The target is a bacterial coiled coil domain-containing protein.

Target sequence: MKEELNKLVERLKTERDELKLRMHLASMEGKEEFSEAEKKWQQLKAKASEIADDAVETSEDLIAKTKIVGEELKETYKRISERLSQ

Starting antibody Fv, numbered sequentially along each chain: VH: EVQLVESGGGLVQPGGSLRLSCVASGLRFSYDDMSWVRQAPGKGLEWVSAISDSGVFSYYSDSVKGRFTISRDSSMNTLYLQMDSLRVEDTAVYFCARLPFFYGSSSSLGTTDSDYWGQGTLVTVSS VL: QSVVTQPPSVSAAPGQKVTISCSGGSFLNSPNYVSWYQQLPGTAPKLLIYDNNKRPSGIPDRFSGSKSGTSATLDITGLQTGDEADYYCGTYDVLRDRVVFGGGTKLTVL

Modelled complex:
């Protein structure tokens, strides 16, 4: 569970960085959509950092819930990327 | 316990250079965007620069763009500010900070936010 | 002069309430978020309010924030002499990738 979450977070970090590099080309509306997604990204990173801390006891339910948020963010980045290609 | 410790301040002539360092402990340094914020004597806070967690993106205020370079070394948990072409108006206490960007509570995740600041290092630019 | 404007000073008696304003036009528009900081004399700033109206752990509820349109406020109730400090609003401008602080407000408790 933690390994799957860590892999997801690393993929999202790459996808987020690639989108940020392209945001100078986006419309104002596209930039605003990306900035709203940034809030979720920061929350996900903070929670993933907490889950990765060996000194903190973490439930399987919290890991699963965090992974769901990560998958939702992945889909959001995919939509933003597709709009930039049009 | 989170600690940020700045160093590298001092007295320098206009046109000179200094390199500030900020060593972080108690943070997951590789997870945080980091900033430099300065405060001239008797004046307010002025944001100077920020760098993303990956180090790929760096941002600068207009007052320092082209003269200052922010960087980070995650293996050493250290943030840097290279200051070139210094001017008298750059005289200030320089704080290393982790500022609240995009953080907030999520009902699904229960995430909260805070900030962390060093005690500052004084840079004096005087002829 | 700062693009984000605060009154230079406010004062009130112990036990009273003060409101500190923060006005900045486009820097306070959605999606930009406002934070408030307290700076006691000779110390680094400390976060009081983030995300417009949320308190970090350990900040008492007599500190509250709000944001409406292009303006934000920090309310401090039950004033104590230990609240004498400089107060700053700050915002992250996500569209311009910049952080902007207000000019600061000196609070005196008389």
């Amino acid at each position: 569970m933690k390994e799957e979450l860590n892999k997801l977070v690393e993929r999202l970090k790459t996808e987020r960085d690639e989108l940020k590099l392209r945001m100078h080309l986006a419309s104002m509306e596209g930039k605003e959509e990306f900035s709203e997604a940034e809030k979720k990204w920061q929350q996900l990173k903070a929670k993933a950092s907490e889950i990765a801390d060996d000194a903190v006891e973490t439930s399987e339910d919290l890991i699963a819930k965090t992974k769901i948020v990560g998958e939702e963010l992945k889909e959001t980045y995919k939509r933003i990327s597709e709009r930039l290609s049009q | 316990e989170v600690q940020l410790v700045e160093s590298g301040g001092g007295l320098v002539q206009p046109g000179g250079s200094l390199r500030l360092s900020c060593v972080a402990s108690g943070l997951r340094f590789s997870y945080d965007d980091m900033s430099w914020v300065r405060q001239a004597p008797g004046k307010g806070l002025e944001w100077v620069s920020a760098i993303s967690d990956s180090g790929v993106f760096s941002y600068y205020s207009d007052s320092v763009k082209g003269r200052f370079t922010i960087s980070r070394d995650s293996s050493m948990n250290t943030l840097y500010l290279q200051m070139d072409s210094l001017r008298v108006e750059d005289t200030a206490v320089y704080f290393c900070a982790r500022l609240p960007f995009f953080y907030g509570s999520s009902s699904s995740l229960g995430t909260t936010d805070s900030d962390y600041w060093g005690q500052g290092t004084l840079v004096t630019v005087s002829s | 002069q700062s693009v984000v404007t605060q009154p230079p000073s406010v004062s009130a008696a112990p036990g009273q309430k003060v409101t500190i304003s923060c006005s900045g036009g486009s820097f306070l528009n959605s999606p930009n978020y406002v934070s408030w900081y307290q700076q006691l004399p000779g110390t680094a700033p400390k976060l009081l309010i983030y995300d417009n109206n949320k308190r970090p752990s350990g900040i008492p509820d007599r500190f509250s924030g709000s944001k409406s349109g292009t303006s934000a406020t920090l309310d401090i109730t039950g004033l104590q002499t230990g609240d004498e400090a400089d107060y700053y609003c700050g915002t992250y401008d996500v569209l311009r990738d910049r952080v902007v602080f207000g000019g600061g407000t000196k609070l005196t408790v008389l």

All structures and binding outcomes here are computational predictions, and none has been measured.

With VH F57L in CDR-H2, predicted affinity falls. F57 lies against target D17, K20 and L21, whereas the leucine mutant cannot be placed reliably on the target. A broad ring probably covers this patch better than a smaller, branched side chain.

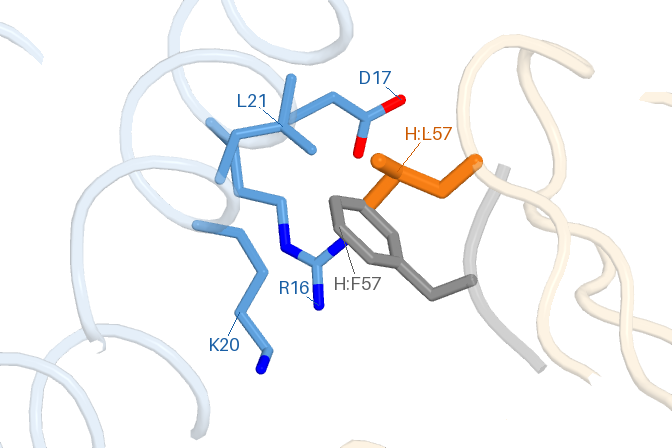
VH F57L beside target D17, K20 and L21, with the old side chain gray, the new one orange and target residues blue, as in all close-ups. The close-ups each come from a single predicted structure, whose polar contacts are dashed; the discussion ignores those that don't recur across predictions.

VH D32Y, in CDR-H1, outperforms the starting design in silico. The aspartate has no consistent contact, but the longer tyrosine hydrogen-bonds to target S49. That bond seems to outweigh the loss of packing between VH Y31 and target K45. This mutant becomes the baseline.

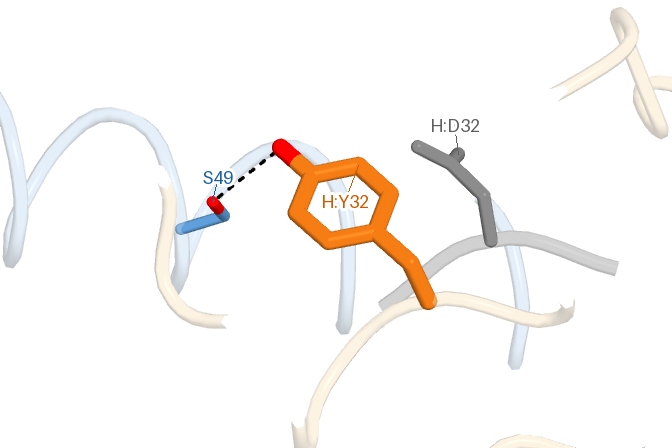
VH D32Y beside target S49.

Together, VH S54Y and S106G score far below the baseline, leaving no dependable binding mode. S54 in CDR-H2 sits against target K13 and hydrogen-bonds to D17, while S106 in CDR-H3 only grazes target Q43. Tyrosine may be too bulky for the serine's site, though the glycine could also contribute.

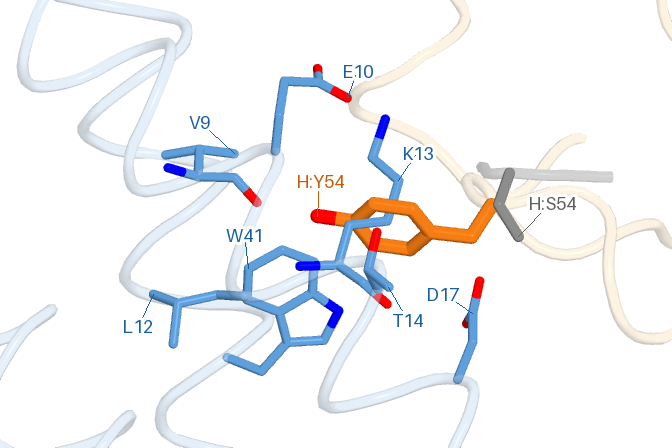
VH S54Y overlaid on the baseline pose, near target K13 and D17.

With VH S105Y in CDR-H3, the modelled interface deteriorates. The serine skims target Q43, and the tyrosine rests on both K40 and Q43. New contacts also form elsewhere, including a hydrogen bond from VH D33 to target Q42, but VH V56 leaves target D17. Extra contacts evidently need not make a better design.

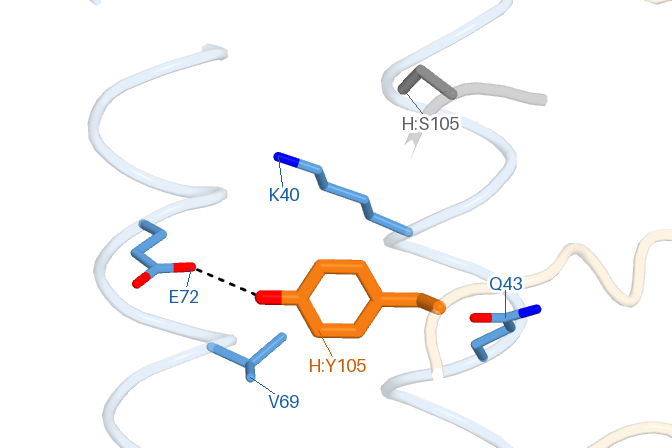
VH S105Y near target K40 and Q43, with the baseline overlaid on the mutant's pose.

Combining VH D33H, V56L, Y103F and S105V is predicted to be severely damaging, and no credible complex emerges. In the baseline, D33 forms a salt bridge with target K45, V56 and Y103 lie against target D17 and K39 respectively, and S105 brushes target Q43. Losing the charge pair is one possible cause among four replacements.

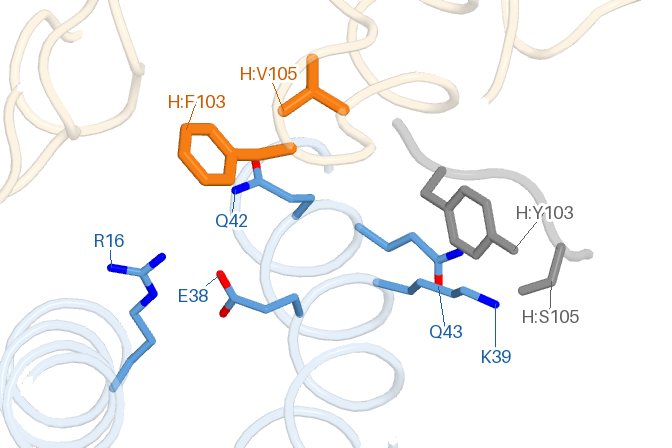
VH S105V and Y103F overlaid on the baseline pose, near target K39, Q42 and Q43.

For VH P100G with T111V, both in CDR-H3, predicted affinity rises. Position 100 goes from no stable contact to a glancing one with target Q42, while position 111 gives up light contacts with target Q43, A46 and K47. The antibody shifts: VH F101 moves from target Q42 to K45, and both the VH D33 salt bridge and the VH L109 backbone bond to target K47 disappear. Glycine's flexibility may let the loop settle differently, although neither replacement is tested alone. Both enter the baseline.

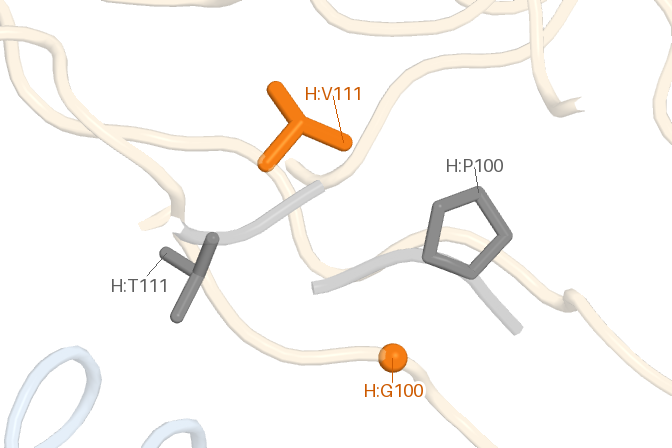
VH T111V and P100G, with the preceding design overlaid on the mutant's pose.

VH R28T with F102S underperforms badly in silico, yielding no trustworthy pose. R28 in CDR-H1 hydrogen-bonds to target N6 and lies against A52, whereas F102 in CDR-H3 has no lasting contact. Threonine's shorter reach is a plausible cause, but F102 might also support its loop.

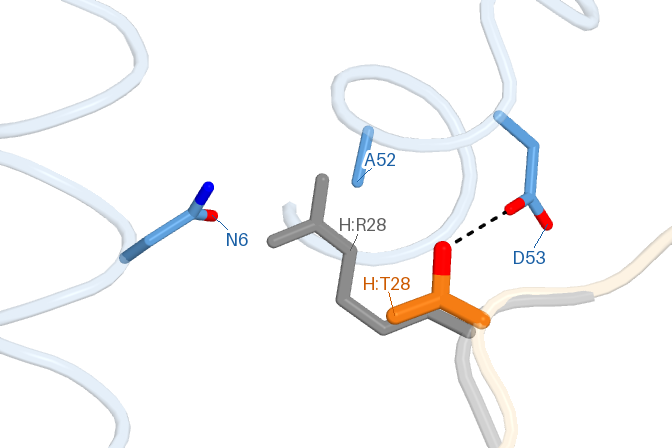
VH R28T near target N6, A52 and D53.

VH Y31T, in CDR-H1, scores far below the baseline. The tyrosine hydrogen-bonds to target N6, nestles against V9, A48 and S49, and bonds to K45 through its backbone. With threonine, the complex cannot be modelled convincingly. This replacement keeps a hydroxyl, so the ring's size and reach appear essential.

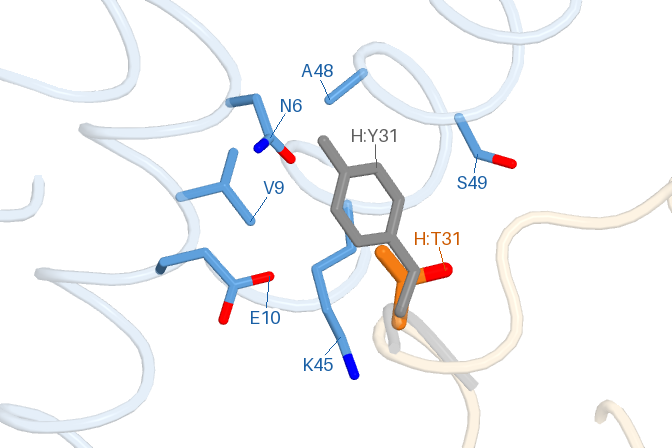
VH Y31T overlaid on the baseline pose, near target N6, V9, A48 and S49.

With VH Y31F, Y59Q, F101P and Y103N, the modelled interface deteriorates sharply and the pose becomes uncertain. Phenylalanine lacks the hydroxyl that Y31 can offer target N6, and proline removes the F101 ring from target K45, A46 and S49. Either could matter more than the changes at Y59, which just reaches target K20, and Y103, which has no firm contact.

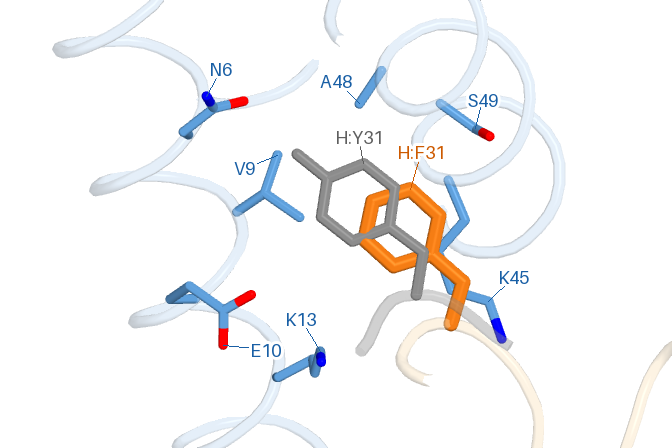
VH Y31F near target N6, V9, A48 and S49.

The mutant carrying VH F102T and T112S in CDR-H3, plus VL R96N and V99G in CDR-L3, is predicted to be advantageous. None of the original residues touches the target consistently, and among the new ones only T102 makes a faint contact, with target Q42. The contacts do not explain the gain, which may come from loop shape. All four replacements are carried forward.

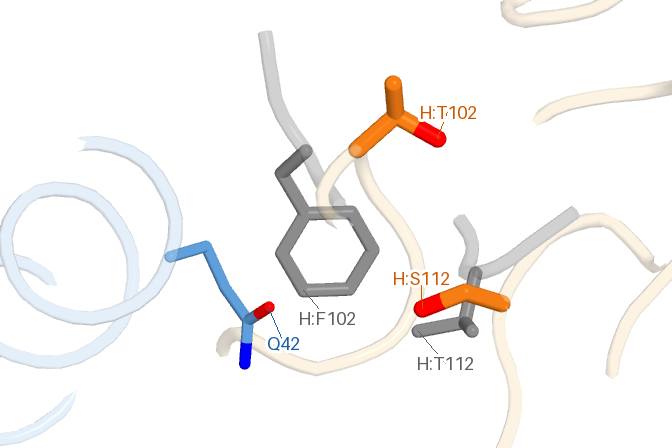
VH F102T and T112S, with target Q42.

VH S108D, in CDR-H3, lowers predicted affinity. Neither residue holds a contact, yet the antibody moves. It gains hydrogen bonds to target Q42 and Q43 and packing on S49, but loses the bond from VH S30 to target E10, along with the packing of VH V56 on target D17 and VH F101 on target K45. The exchange suggests that these lost contacts are worth more.

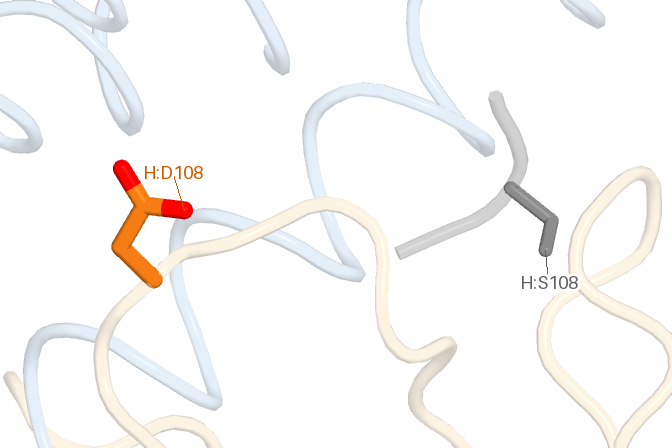
VH S108D, with the baseline overlaid on the mutant's pose.

When VH S30P, F57W, S105P and L109M are combined, the mutant scores far below the baseline and finds no reliable pose. S30 hydrogen-bonds to target E10 and, through its backbone, to K13; proline has no hydroxyl and constrains the backbone. Tryptophan may also fit poorly where F57 meets target D17, K20 and L21. S105 and L109 make little or no contact, though the blame cannot be divided.

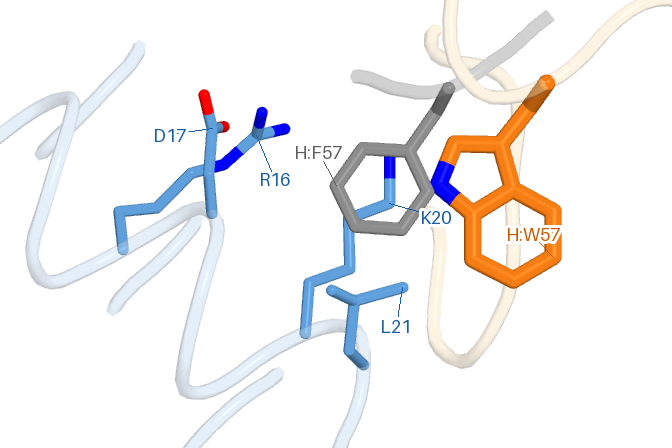
VH F57W beside target D17, K20 and L21.

Pairing VH S108D with VL Y33D in CDR-L1 underperforms in silico. Both positions start without stable contacts. VL D33 now forms a salt bridge with target K39, and VH D108 grazes target K65. However, the antibody shifts and loses the same VH S30, V56 and F101 contacts as with S108D alone, and the new charge pair apparently cannot compensate.

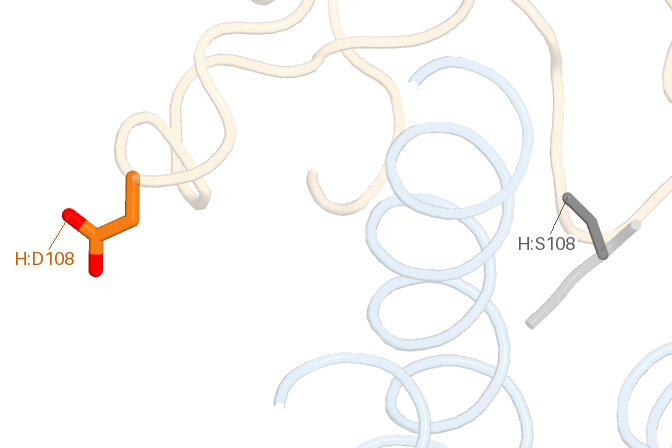
VH S108D in the double mutant, with the baseline overlaid on its pose.

With VH S54I and F101W, predicted affinity falls steeply, and the binding mode is unresolved. Isoleucine cannot reproduce the hydrogen bond from S54 to target D17, and tryptophan may crowd the space F101 occupies against target K45, A46 and S49. Either could be responsible.

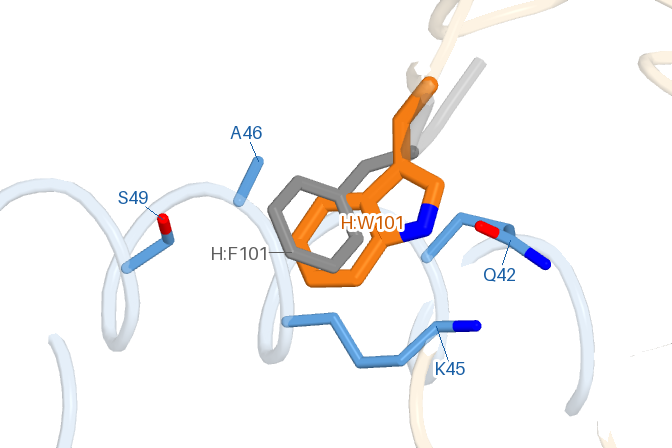
VH F101W beside target K45, A46 and S49.

VH Y59R, in CDR-H2, is predicted to be tolerated, scoring about level with the baseline. The tyrosine's marginal contact with target K20 disappears, and VH S108 settles against that lysine instead. Position 59 seems peripheral, and the baseline keeps its tyrosine.

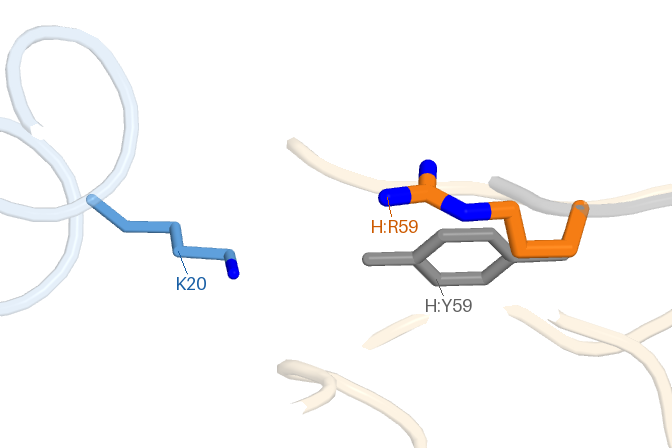
VH Y59R near target K20.

For VH G100E with T102F, the modelled interface deteriorates markedly. Glutamate presses on target Q42, which glycine only skims, while position 102 keeps its light contact there. Despite some new contacts, the shifted antibody loses the hydrogen bonds from VH R28 and S30 to target N6 and E10, and VH V56 leaves target D17. Since F102 served in earlier baselines, the glutamate is the likelier cause.

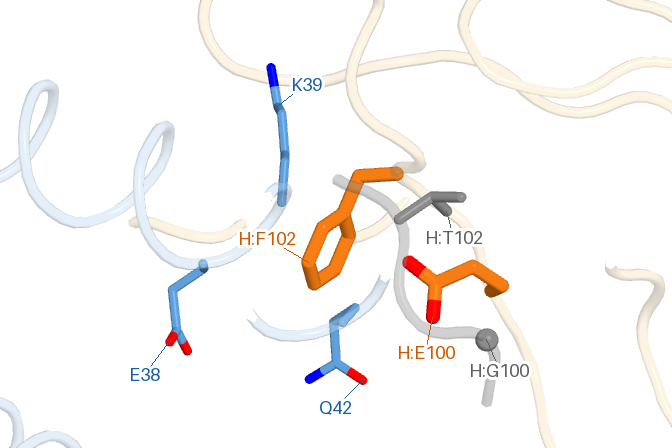
VH G100E and T102F near target K39 and Q42, with the baseline overlaid on the mutant's pose.

VH Y31V with Y59W is predicted to be highly damaging, with no convincing placement on the target. Valine offers neither a hydroxyl for target N6 nor a ring to span V9, A48 and S49. Y59 hardly reaches target K20 and tolerates arginine, so position 31 is the main suspect, in line with Y31T.

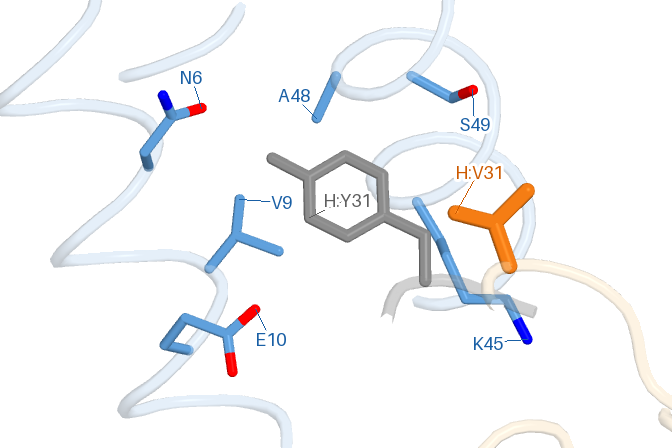
VH Y31V near target N6, V9, A48 and S49.

The combination of VH R28T, G100P, T102S and G110L scores far below the baseline. Position 28 trades target N6 and A52 for hydrogen bonds to target D53. P100 loses the slight contact with target Q42, S102 drifts from Q42 to K39, and L110 newly brushes target K47. In the shifted pose, VL D97 forms a salt bridge with target K20, but VH S30 loses target E10 and VH F101 slides from target K45 and A46 back to Q42. Restoring proline may undo the earlier rearrangement, though its effect is not isolated.

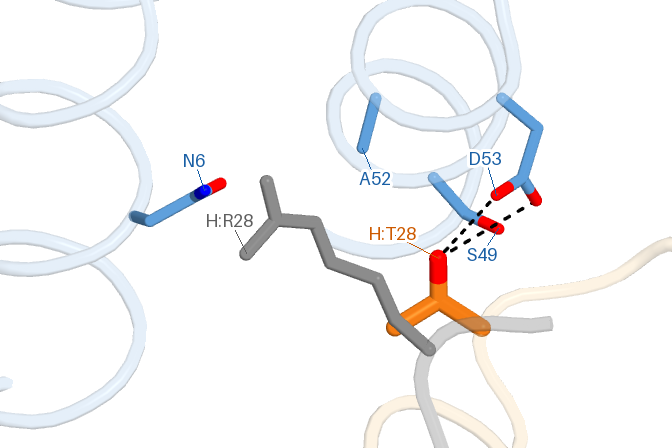
VH R28T near target N6, A52 and D53.

The best design carries VH D32Y, P100G, F102T, T111V and T112S with VL R96N and V99G. It far outperforms the starting antibody in silico, and its interface is modelled with confidence.

Final sequence: VH: EVQLVESGGGLVQPGGSLRLSCVASGLRFSYYDMSWVRQAPGKGLEWVSAISDSGVFSYYSDSVKGRFTISRDSSMNTLYLQMDSLRVEDTAVYFCARLGFTYGSSSSLGVSDSDYWGQGTLVTVSS VL: QSVVTQPPSVSAAPGQKVTISCSGGSFLNSPNYVSWYQQLPGTAPKLLIYDNNKRPSGIPDRFSGSKSGTSATLDITGLQTGDEADYYCGTYDVLNDRGVFGGGTKLTVL

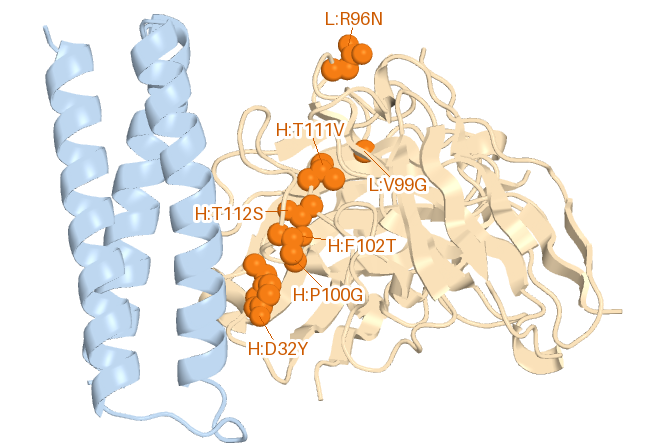
The final complex, with the target pale blue, the antibody pale orange and the side chains that differ from the start as orange spheres.

For this helical target, the predictions favor an interface carried by VH. Aromatic residues supply much of the packing: Y31 against target V9, A48 and S49, F57 against target D17, K20 and L21, and F101 against target K45, A46 and S49. Shrinking Y31 or F57 is unfavorable even as a single replacement. Polar groups complete the fit, with VH R28 and Y31 bonding to target N6, VH Y32 to target S49, and the small serines VH S30 and S54 to target E10 and D17. VH V56 rests on target D17, and VH D53 pairs with target K45 despite lying near the like-charged D17.

In CDR-H3, the predictions favor G100 and T102, though only as parts of combined changes, and disfavor tyrosine at 105 and aspartate at 108. Above all, they argue against gaining contacts around target K39, K40, Q42 and Q43 at the expense of those with E10, D17 and K45.